# Side-chain changes in a minibinder against a GspH domain

A binder that lies across a β-sheet must cover a shallow surface of mixed chemistry, burying nonpolar groups without stranding polar ones. Here that surface belonged to a bacterial general secretion pathway GspH domain-containing protein, and the binder was a helical protein of 92 residues. All structures and binding effects below were computed, and none was measured.

Target sequence: MTGIDRFICAAAQVQMCIENDSCYTASAWELNVPDFVVIDLDKKVVSTTKASGLNRSTTFTSVSKSNGTLFLQGVEAGRAFSFVIDEATGRMTVAVARDGITVNVFGACTATNI

Starting binder: SLEKLKKEIEKKANELFAVLKKKAKEDPDKEELYIMIKVLAMILVFLAQDGKLTKEQVEKRKKQYDKMKADDKELSAMFDEIIKVAKEILNQ

The two are predicted to dock like this:
């Protein structure tokens, strides 16, 4: 059914792997990622919150839902990214790949229509 | 004892979520703020349930909450109760 079109998400844990190096735990801030992001499924956009004042946004190229899970994919500035969001729990995983680097993000999302 | 504390942090978070929902209806202009607070509490619950809670994570969520400058004594007290239970879990 219609009704949940927007989520706010935050990263809890970030893992980064660099080609020919080990993987390490990183903070989202080392990756210059805002504390919170807003996902708009209708517009296929991820953006910063109004409170941040950053006025940044990026589009997803693919949005799908299967068995209570949201799958959001895109490419931006040489990075491929995939969000997997469990709608029932709000658990989020993001995988990011670029030349020589992978990033895994674990966190949470919740719907904005309280 | 640990299992009891995991149930307690979930209970405290659910109480906060109910208050956030009520406040969002009363003041829609602050809906973004209330949802951000909810996500922070969700992260603490997930980390506790997964056995991955750390002192650094607890401190980070508190700092993020403070940075929002919610200016709401009820919400701050409820979030601090969640922080308190998280710290008790770390002492297990």
């Amino acid at each position: 059914m219609t009704g949940i079109d927007r989520f706010i998400c935050a990263a809890a844990q970030v893992q980064m792997c660099i080609e020919n190096d080990s993987c390490y735990t990183a903070s989202a801030w080392e990756l210059n990622v805002p504390d919170f992001v807003v996902i708009d499924l209708d517009k296929k956009v991820v953006s910063t919150t109004k409170a941040s004042g950053l006025n940044r946004s990026t589009t997803f190229t693919s949005v799908s839902k299967s068995n209570g899970t949201l799958f959001l994919q895109g490419v931006e500035a040489g990075r491929a990214f995939s969000f997997v969001i469990d709608e029932a729990t709000g658990r989020m995983t993001v995988a990011v790949a670029r030349d020589g680097i992978t990033v895994n993000v674990f966190g949470a999302c919740t719907a904005t229509n309280i | 004892s640990l299992e009891k504390l995991k149930k307690e942090i979930e209970k405290k978070a659910n109480e906060l979520f109910a208050v956030l929902k009520k406040k969002a209806k009363e003041d829609p202009d602050k809906e973004e703020l209330y949802i951000m607070i909810k996500v922070l509490a969700m992260i603490l619950v997930f980390l506790a349930q997964d056995g991955k809670l750390t002192k650094e994570q607890v401190e980070k969520r508190k700092k993020q909450y403070d940075k929002m400058k919610a200016d709401d004594k009820e919400l701050s007290a409820m979030f601090d109760e969640i922080i308190k239970v998280a710290k008790e879990i770390l002492n297990q």

The binder's second helix ran across the target's strands, flanked by the first and third. Each variant was made from, and compared with, the best design so far, called the baseline. Changes always refer to the binder.

## The ends of the central helix

The first variant combined E32Y, L40M, D50E and K52Q. Binder Glu32 had hydrogen-bonded to the backbone of target Lys50 and Ala51, Leu40 had rested on target Phe36, Asp50 had formed a salt bridge with target Arg91, and Lys52 had grazed target Gln13. With these changes, the binder was predicted to bind far less tightly. No reliable pose emerged, leaving the cause unresolved.

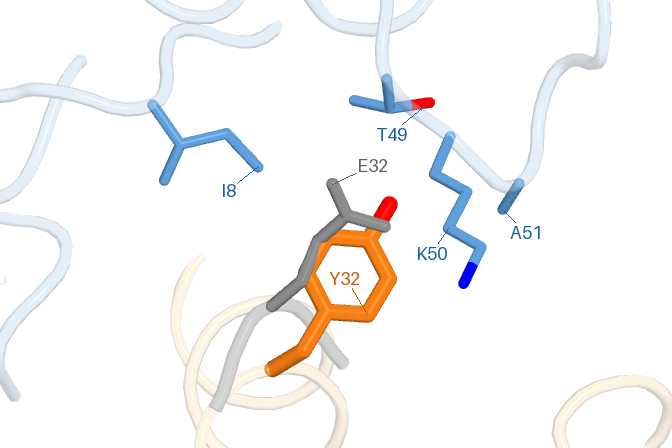
E32Y near target Ile8, Thr49, Lys50 and Ala51, with the old side chain gray, the new one orange and target residues blue. These views use one predicted model apiece and draw its polar contacts as dashes; the discussion ignores those that don't recur across predictions.

K21S and D50V replaced a lysine lying against target Ile114 and the aspartate paired with target Arg91. Under these changes, predicted binding was worse. Ser21 only brushed Ile114, and Val50 had no lasting partner. Valine cannot form a salt bridge, which plausibly mattered, although the lost packing may also have contributed.

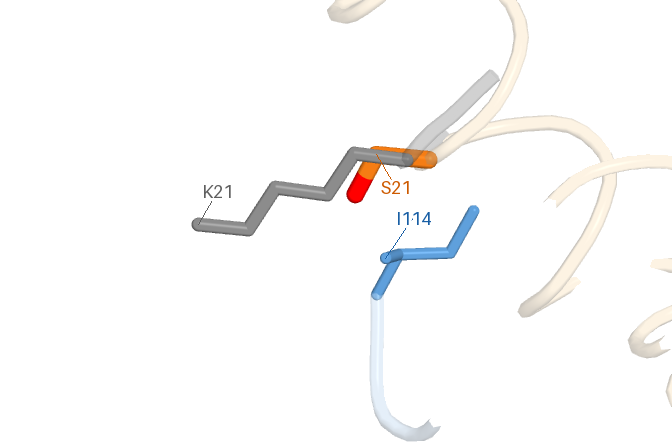
K21S beside target Ile114.

E32M, F46E, K52R and R61K came next. Besides binder Glu32 and Lys52, they affected Phe46, which covered target Gly90, Arg91 and Ala108, and Arg61, which hydrogen-bonded to the backbone of target Ala11. Together they sharply decreased the computed affinity. The complex could not be placed with confidence, though a charge at position 46 may have been costly to bury.

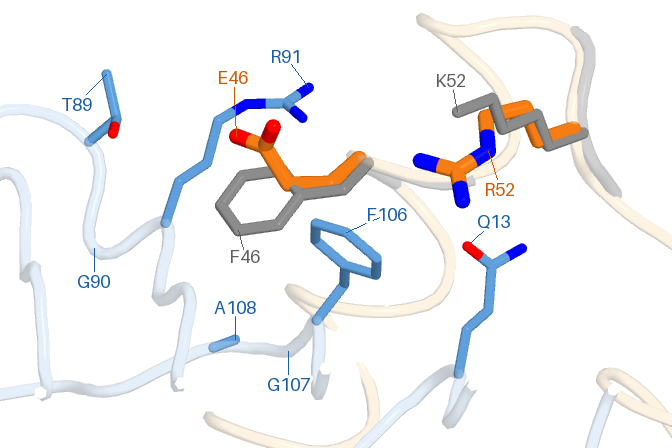
F46E and K52R, laid onto the earlier pose, with target Gln13, Gly90, Arg91 and Ala108.

## The sheet face and its borders

In V39I, I43N, F46W and K67R, the original Val39 and Ile43 had flanked target Ala10, Phe46 had lain on target Arg91, and Lys67 had paired with target Asp35. The predicted affinity of this variant came out far behind the baseline. Its pose was uncertain. Asparagine would bring an amide against target methyl groups, one possible penalty among several.

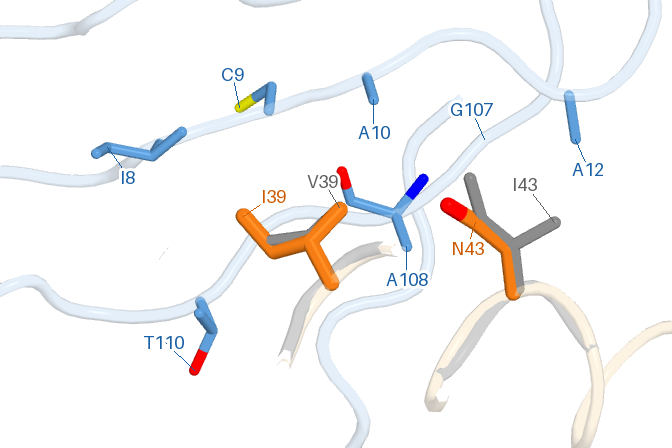
V39I and I43N, laid onto the earlier pose, with target Ile8, Ala10, Ala12, Ala108 and Thr110.

M36Y and M68W changed two methionines that touched target Phe36, with Met36 also reaching target Ile8. Introducing them gave much looser predicted binding. No dependable complex was found. Rigid aromatic rings may have fitted poorly where flexible chains had molded around Phe36.

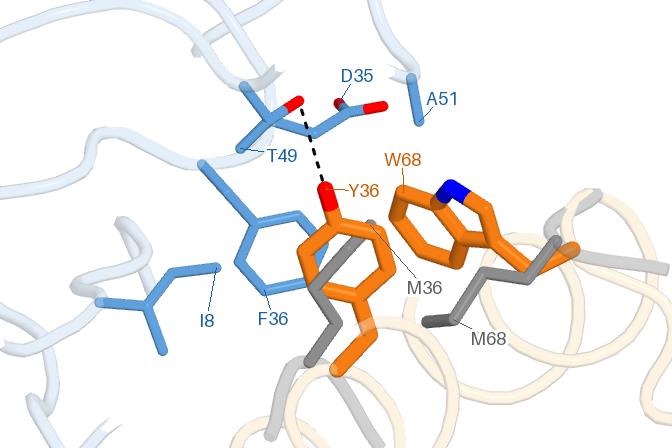
M36Y and M68W with target Ile8, Asp35, Phe36, Thr49 and Ala51.

The binder was next altered by A24G, E31Y, I43M and K60Q. Ala24 had met target Ile114, Glu31 had skimmed the target's C-terminal tail, Ile43 had covered target Ala10 and Ala12, and Lys60 had lacked a steady partner. The modelled grip was greatly loosened. Tyr31 hydrogen-bonded to the tail, Gln60 reached target Trp29 and Met43 kept its predecessor's partners, but Gly24 lost contact and binder Arg61 lost its hydrogen bond. The new contacts evidently did not compensate, and glycine may also have destabilized the first helix.

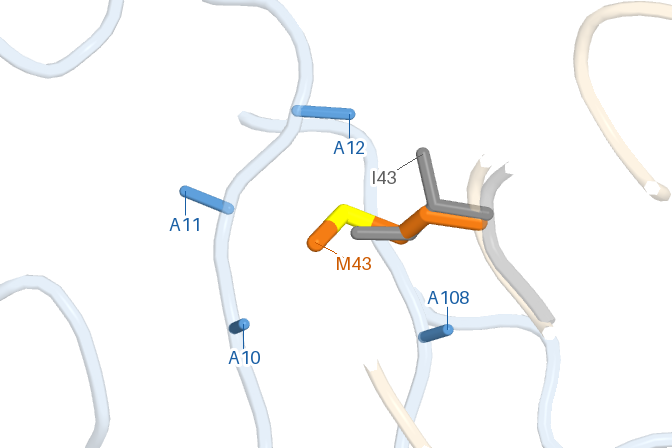
I43M with target Ala10, Ala11, Ala12 and Ala108.

E31L, F46Y, Q57W and K60R revisited binder Glu31, Phe46 and Lys60, and replaced Gln57, which hydrogen-bonded to the backbone of target Ala12. With them, the binder appeared in the model to bind about as tightly, so the baseline stayed. Leu31 met target Ile114, Tyr46 hydrogen-bonded to the backbone of target Thr89, and Trp57 lay over target Ala12 and Gln13. These gains may have offset the loss of the glutamine's bond.

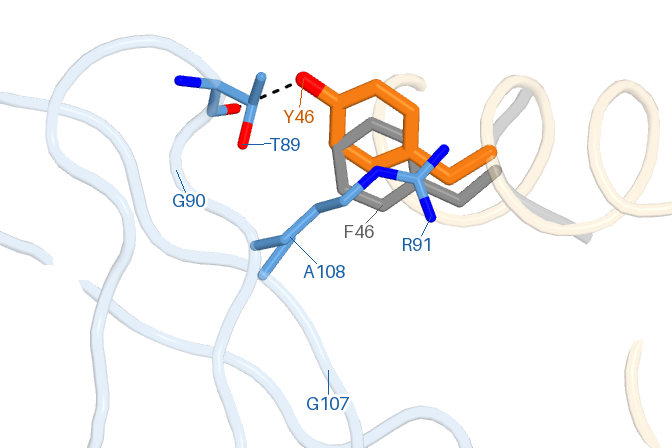
F46Y with target Thr89, Gly90, Arg91 and Ala108.

Another variant carried I43V, F46M, Q57H and K69I. Ile43 and Gln57 had both engaged target Ala12, Phe46 had covered target Gly90, Arg91 and Ala108, and Lys69 had made no steady contact. Under this set, computed binding was much worse. Val43 retained its partners, Met46 moved toward target Gly107, His57 scarcely reached Ala12, and the salt bridge to target Asp35 disappeared. Thinner packing and lost polar bonds could both have contributed.

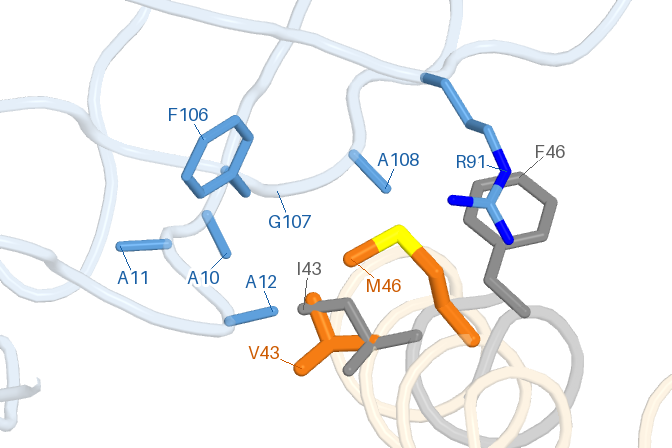
F46M and I43V with target Ala10, Ala12, Arg91, Gly107 and Ala108.

E31S, E32H, I43S and M68F replaced binder residues that had lain, respectively, near the target's tail and against its Lys50, Ala10 and Phe36. The changes greatly decreased predicted affinity. No credible pose remained to explain this, although serine would leave much of the isoleucine's space unfilled.

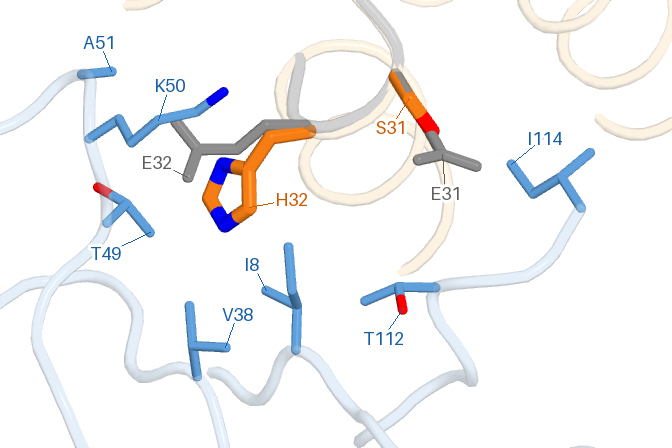
E32H and E31S, laid onto the earlier pose, with target Ile8, Thr49, Lys50, Thr112 and Ile114.

M42F was paired with Q64N. Met42 had packed against target Gly90, Ala108 and Thr110, whereas Gln64 had barely reached target Asp35. The modelled affinity fell well behind the baseline. Asn64 stayed marginal, Phe42 shifted toward target Cys109, and binder Met36 and Val39 slipped off target Ile8 and Ala10, respectively. The ring may have pushed the helix out of its seat.

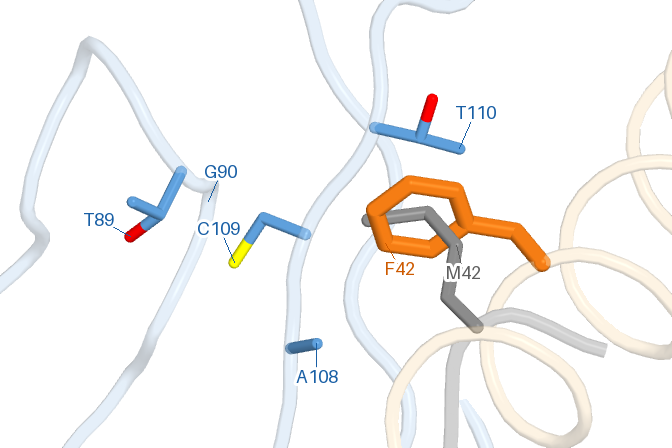
M42F with target Gly90, Ala108, Cys109 and Thr110.

## The C-terminal tail and neighboring strands

F17Y, A18E, I35F and F46H followed. Phe17 and Ala18 had made no stable target contact, Ile35 had touched target Ile8, Thr112 and Ile114, and Phe46 had lain on target Arg91. Introducing these changes gave far looser predicted binding. The binder moved, bringing Phe35 onto target Leu31 and Arg98, and His46 onto target Glu30. A ring at position 35 may not have fitted the original site.

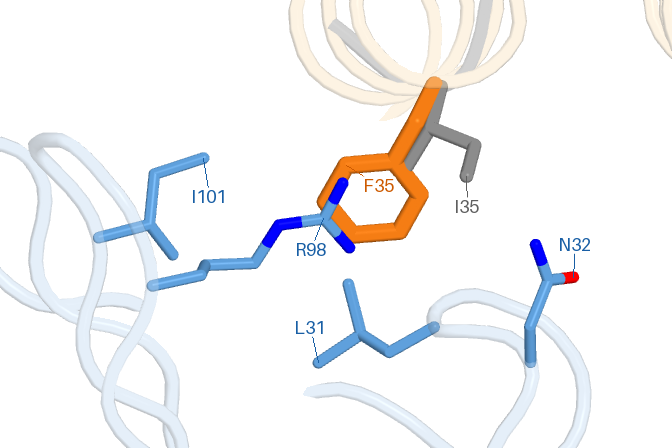
I35F, with the old binder laid onto the new pose, near target Leu31, Asn32, Arg98 and Ile101.

The binder was then altered by A24S, E31L, I35L and V39Y. The first three positions had bordered target Ile114, while Val39 had sat on target Ala10, Ala108 and Thr110. The predicted grip was severely loosened, and no pose could be trusted. Leu31 had appeared earlier in a tolerated variant, and crowding by Tyr39 seemed a likelier cause.

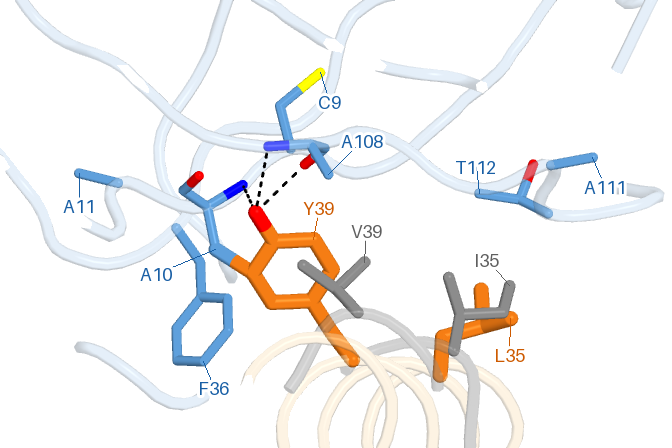
V39Y and I35L with target Ala10, Phe36, Ala108 and Thr112.

I35A shortened the side chain between target Ile8, Thr112 and Ile114, while A70P changed a loop residue with no steady target contact. With this pair, the binder was predicted to bind more tightly, and the variant became the baseline. Ala35 kept only Ile8, while binder Val39 gained target Phe36 and Cys109. Less bulk may have let the helix settle, although proline could also have helped by stiffening the loop.

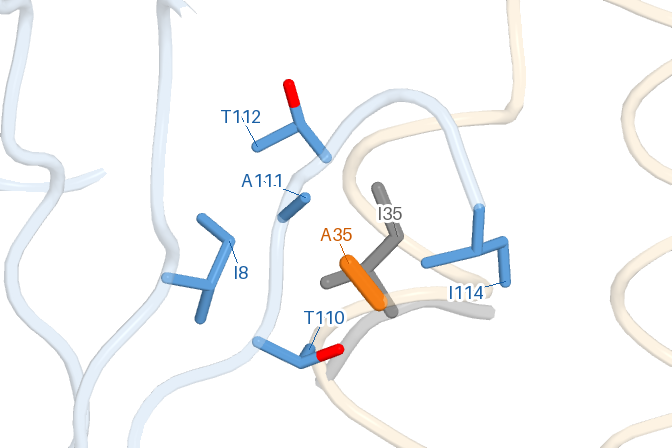
I35A with target Ile8, Thr110, Thr112 and Ile114.

## The third helix and the sheet edges

F46Q, Q57L, R61M and Q64M were applied together. Phe46 had covered target Arg91, Gln57 and Arg61 had hydrogen-bonded to the target backbone at Ala12 and Ala11, and Gln64 had by now bonded to target Asp35. Under these changes, predicted binding was better, and all were carried forward. Gln46 hydrogen-bonded to the backbone of target Thr89 while still lying on Arg91. Leu57 packed against target Gln13, Met61 against target Ala12, and Met64 against target Asp35 and Phe36. Nonpolar burial may have been worth more than hydrogen bonds that competed with water, though no single change could be credited.

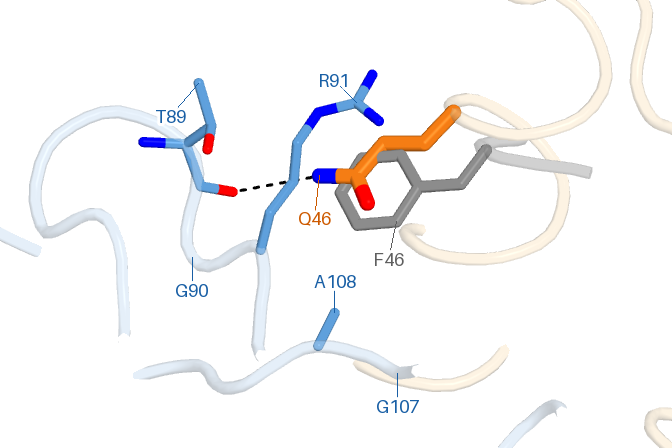
F46Q with target Thr89, Gly90, Arg91 and Ala108.

M36E and M64Q replaced the methionine on target Ile8, Phe36 and Thr49 and the one on target Asp35 and Phe36. They decreased the computed affinity. Both new residues still touched Phe36, but Glu36 lost Thr49. Polar groups probably paid a price for shedding water against this hydrophobic patch.

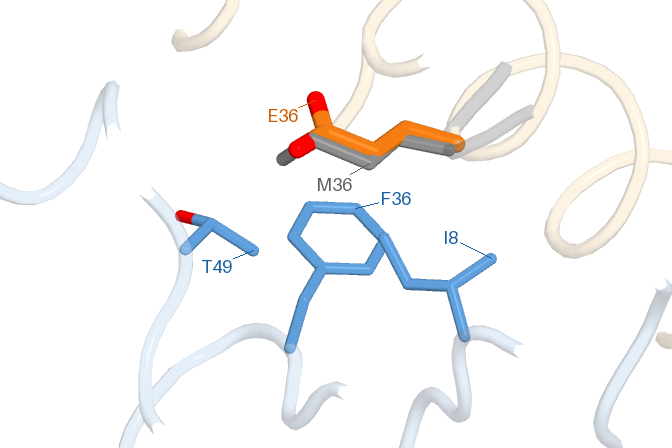
M36E with target Ile8, Phe36 and Thr49.

E32D, Y34F, L40I and K60I came next. Glu32 had bonded to the backbone of target Lys50, Tyr34 had grazed target Ile114, Leu40 had touched target Phe36, and Lys60 now bonded to the backbone of target Ala12. The predicted affinity came out roughly even, and the baseline was retained. Asp32 formed a salt bridge with target Arg6, Ile60 met target Ser27 and Trp29, and Phe34 and Ile40 kept the old partners. New interactions apparently balanced those surrendered.

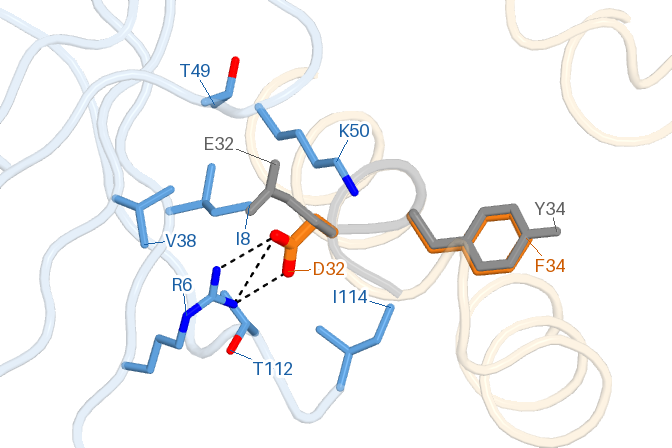
E32D and Y34F with target Arg6, Ile8, Lys50 and Ile114.

## Around target Ile8 and Phe36

A35S and M36K changed two neighbors that both contacted target Ile8, with Ala35 now also touching target Thr112 and Met36 target Phe36 and Thr49. Introducing them gave looser predicted binding. Ser35 made only glancing contacts, while Lys36 kept the methionine's partners and hydrogen-bonded to Thr49. As with glutamate, a charge at position 36 may have cost more than it returned.

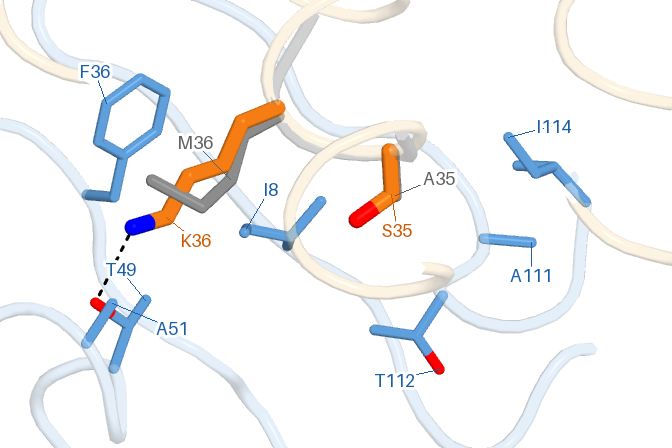
M36K and A35S with target Ile8, Phe36, Thr49 and Thr112.

The binder was altered by E32Y, M36E, V39A and L57K, at positions that had contacted target Lys50, Ile8, Ala10 and Gln13, respectively. Its computed grip was loosened considerably. Tyr32 hydrogen-bonded to target Arg6 and Lys57 to Gln13, but Ala39 hardly reached the sheet and Glu36 again lost target Thr49. The added bonds probably could not repay weakened central packing.

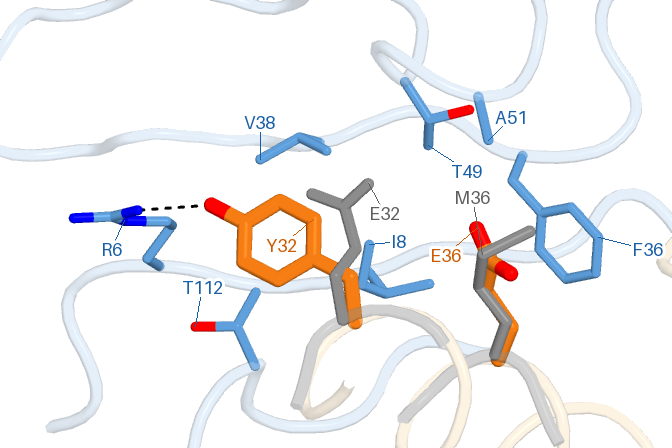
E32Y and M36E with target Arg6, Ile8, Phe36 and Thr49.

Y34H, A35Y, V39I and L57Y replaced binder residues lying, respectively, near target Ile114 and against target Ile8, Ala10 and Gln13. With these changes, the binder was predicted to bind far less tightly. His34 lost contact, Ile39 added target Thr110 and Tyr57 hydrogen-bonded to Gln13. Tyr35 turned toward the target's tail, and both it and binder Met36 left Ile8, suggesting that bulk had lifted the helix.

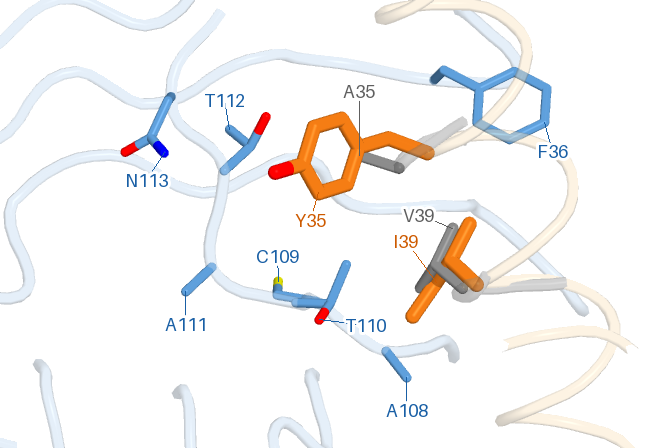
V39I and A35Y with target Phe36, Ala108, Thr110 and Thr112.

## The assembled interface

The best design carried I35A, F46Q, Q57L, R61M, Q64M and A70P. It was predicted to bind far better than the starting binder, with a confidently modelled interface.

Final binder: SLEKLKKEIEKKANELFAVLKKKAKEDPDKEELYAMIKVLAMILVQLAQDGKLTKELVEKMKKMYDKMKPDDKELSAMFDEIIKVAKEILNQ

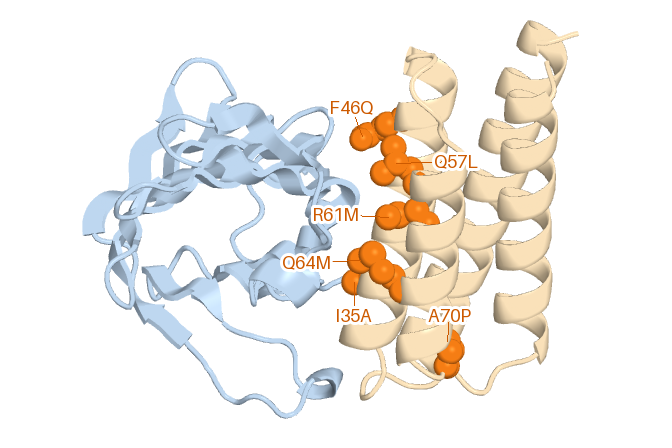
The final complex, with the target pale blue, the binder pale orange and side chains differing from the start as orange spheres.

The predictions favored a closely fitted, nonpolar center on the binder's second helix: Ala35 and Met36 over target Ile8, Val39 and Ile43 over target Ala10 and Ala108, and Met42 on target Thr110. Binder Leu40, Met64 and Met68 surrounded target Phe36, while Leu57 and Met61 covered target Gln13 and Ala12. At the rim, the favored design had polar partners, with binder Glu32 and Gln46 bonding to the target backbone, Asp50 pairing with target Arg91, and Lys67 with target Asp35.

The predictions disfavored variants with aromatic rings at binder positions 35, 36, 39, 42 or 68, a charge at 36, or any tested replacement of Val39 or Ile43. Because changes always came in groups, these preferences remained inferences, but added hydrogen bonds generally did not rescue a variant whose central packing had been disturbed.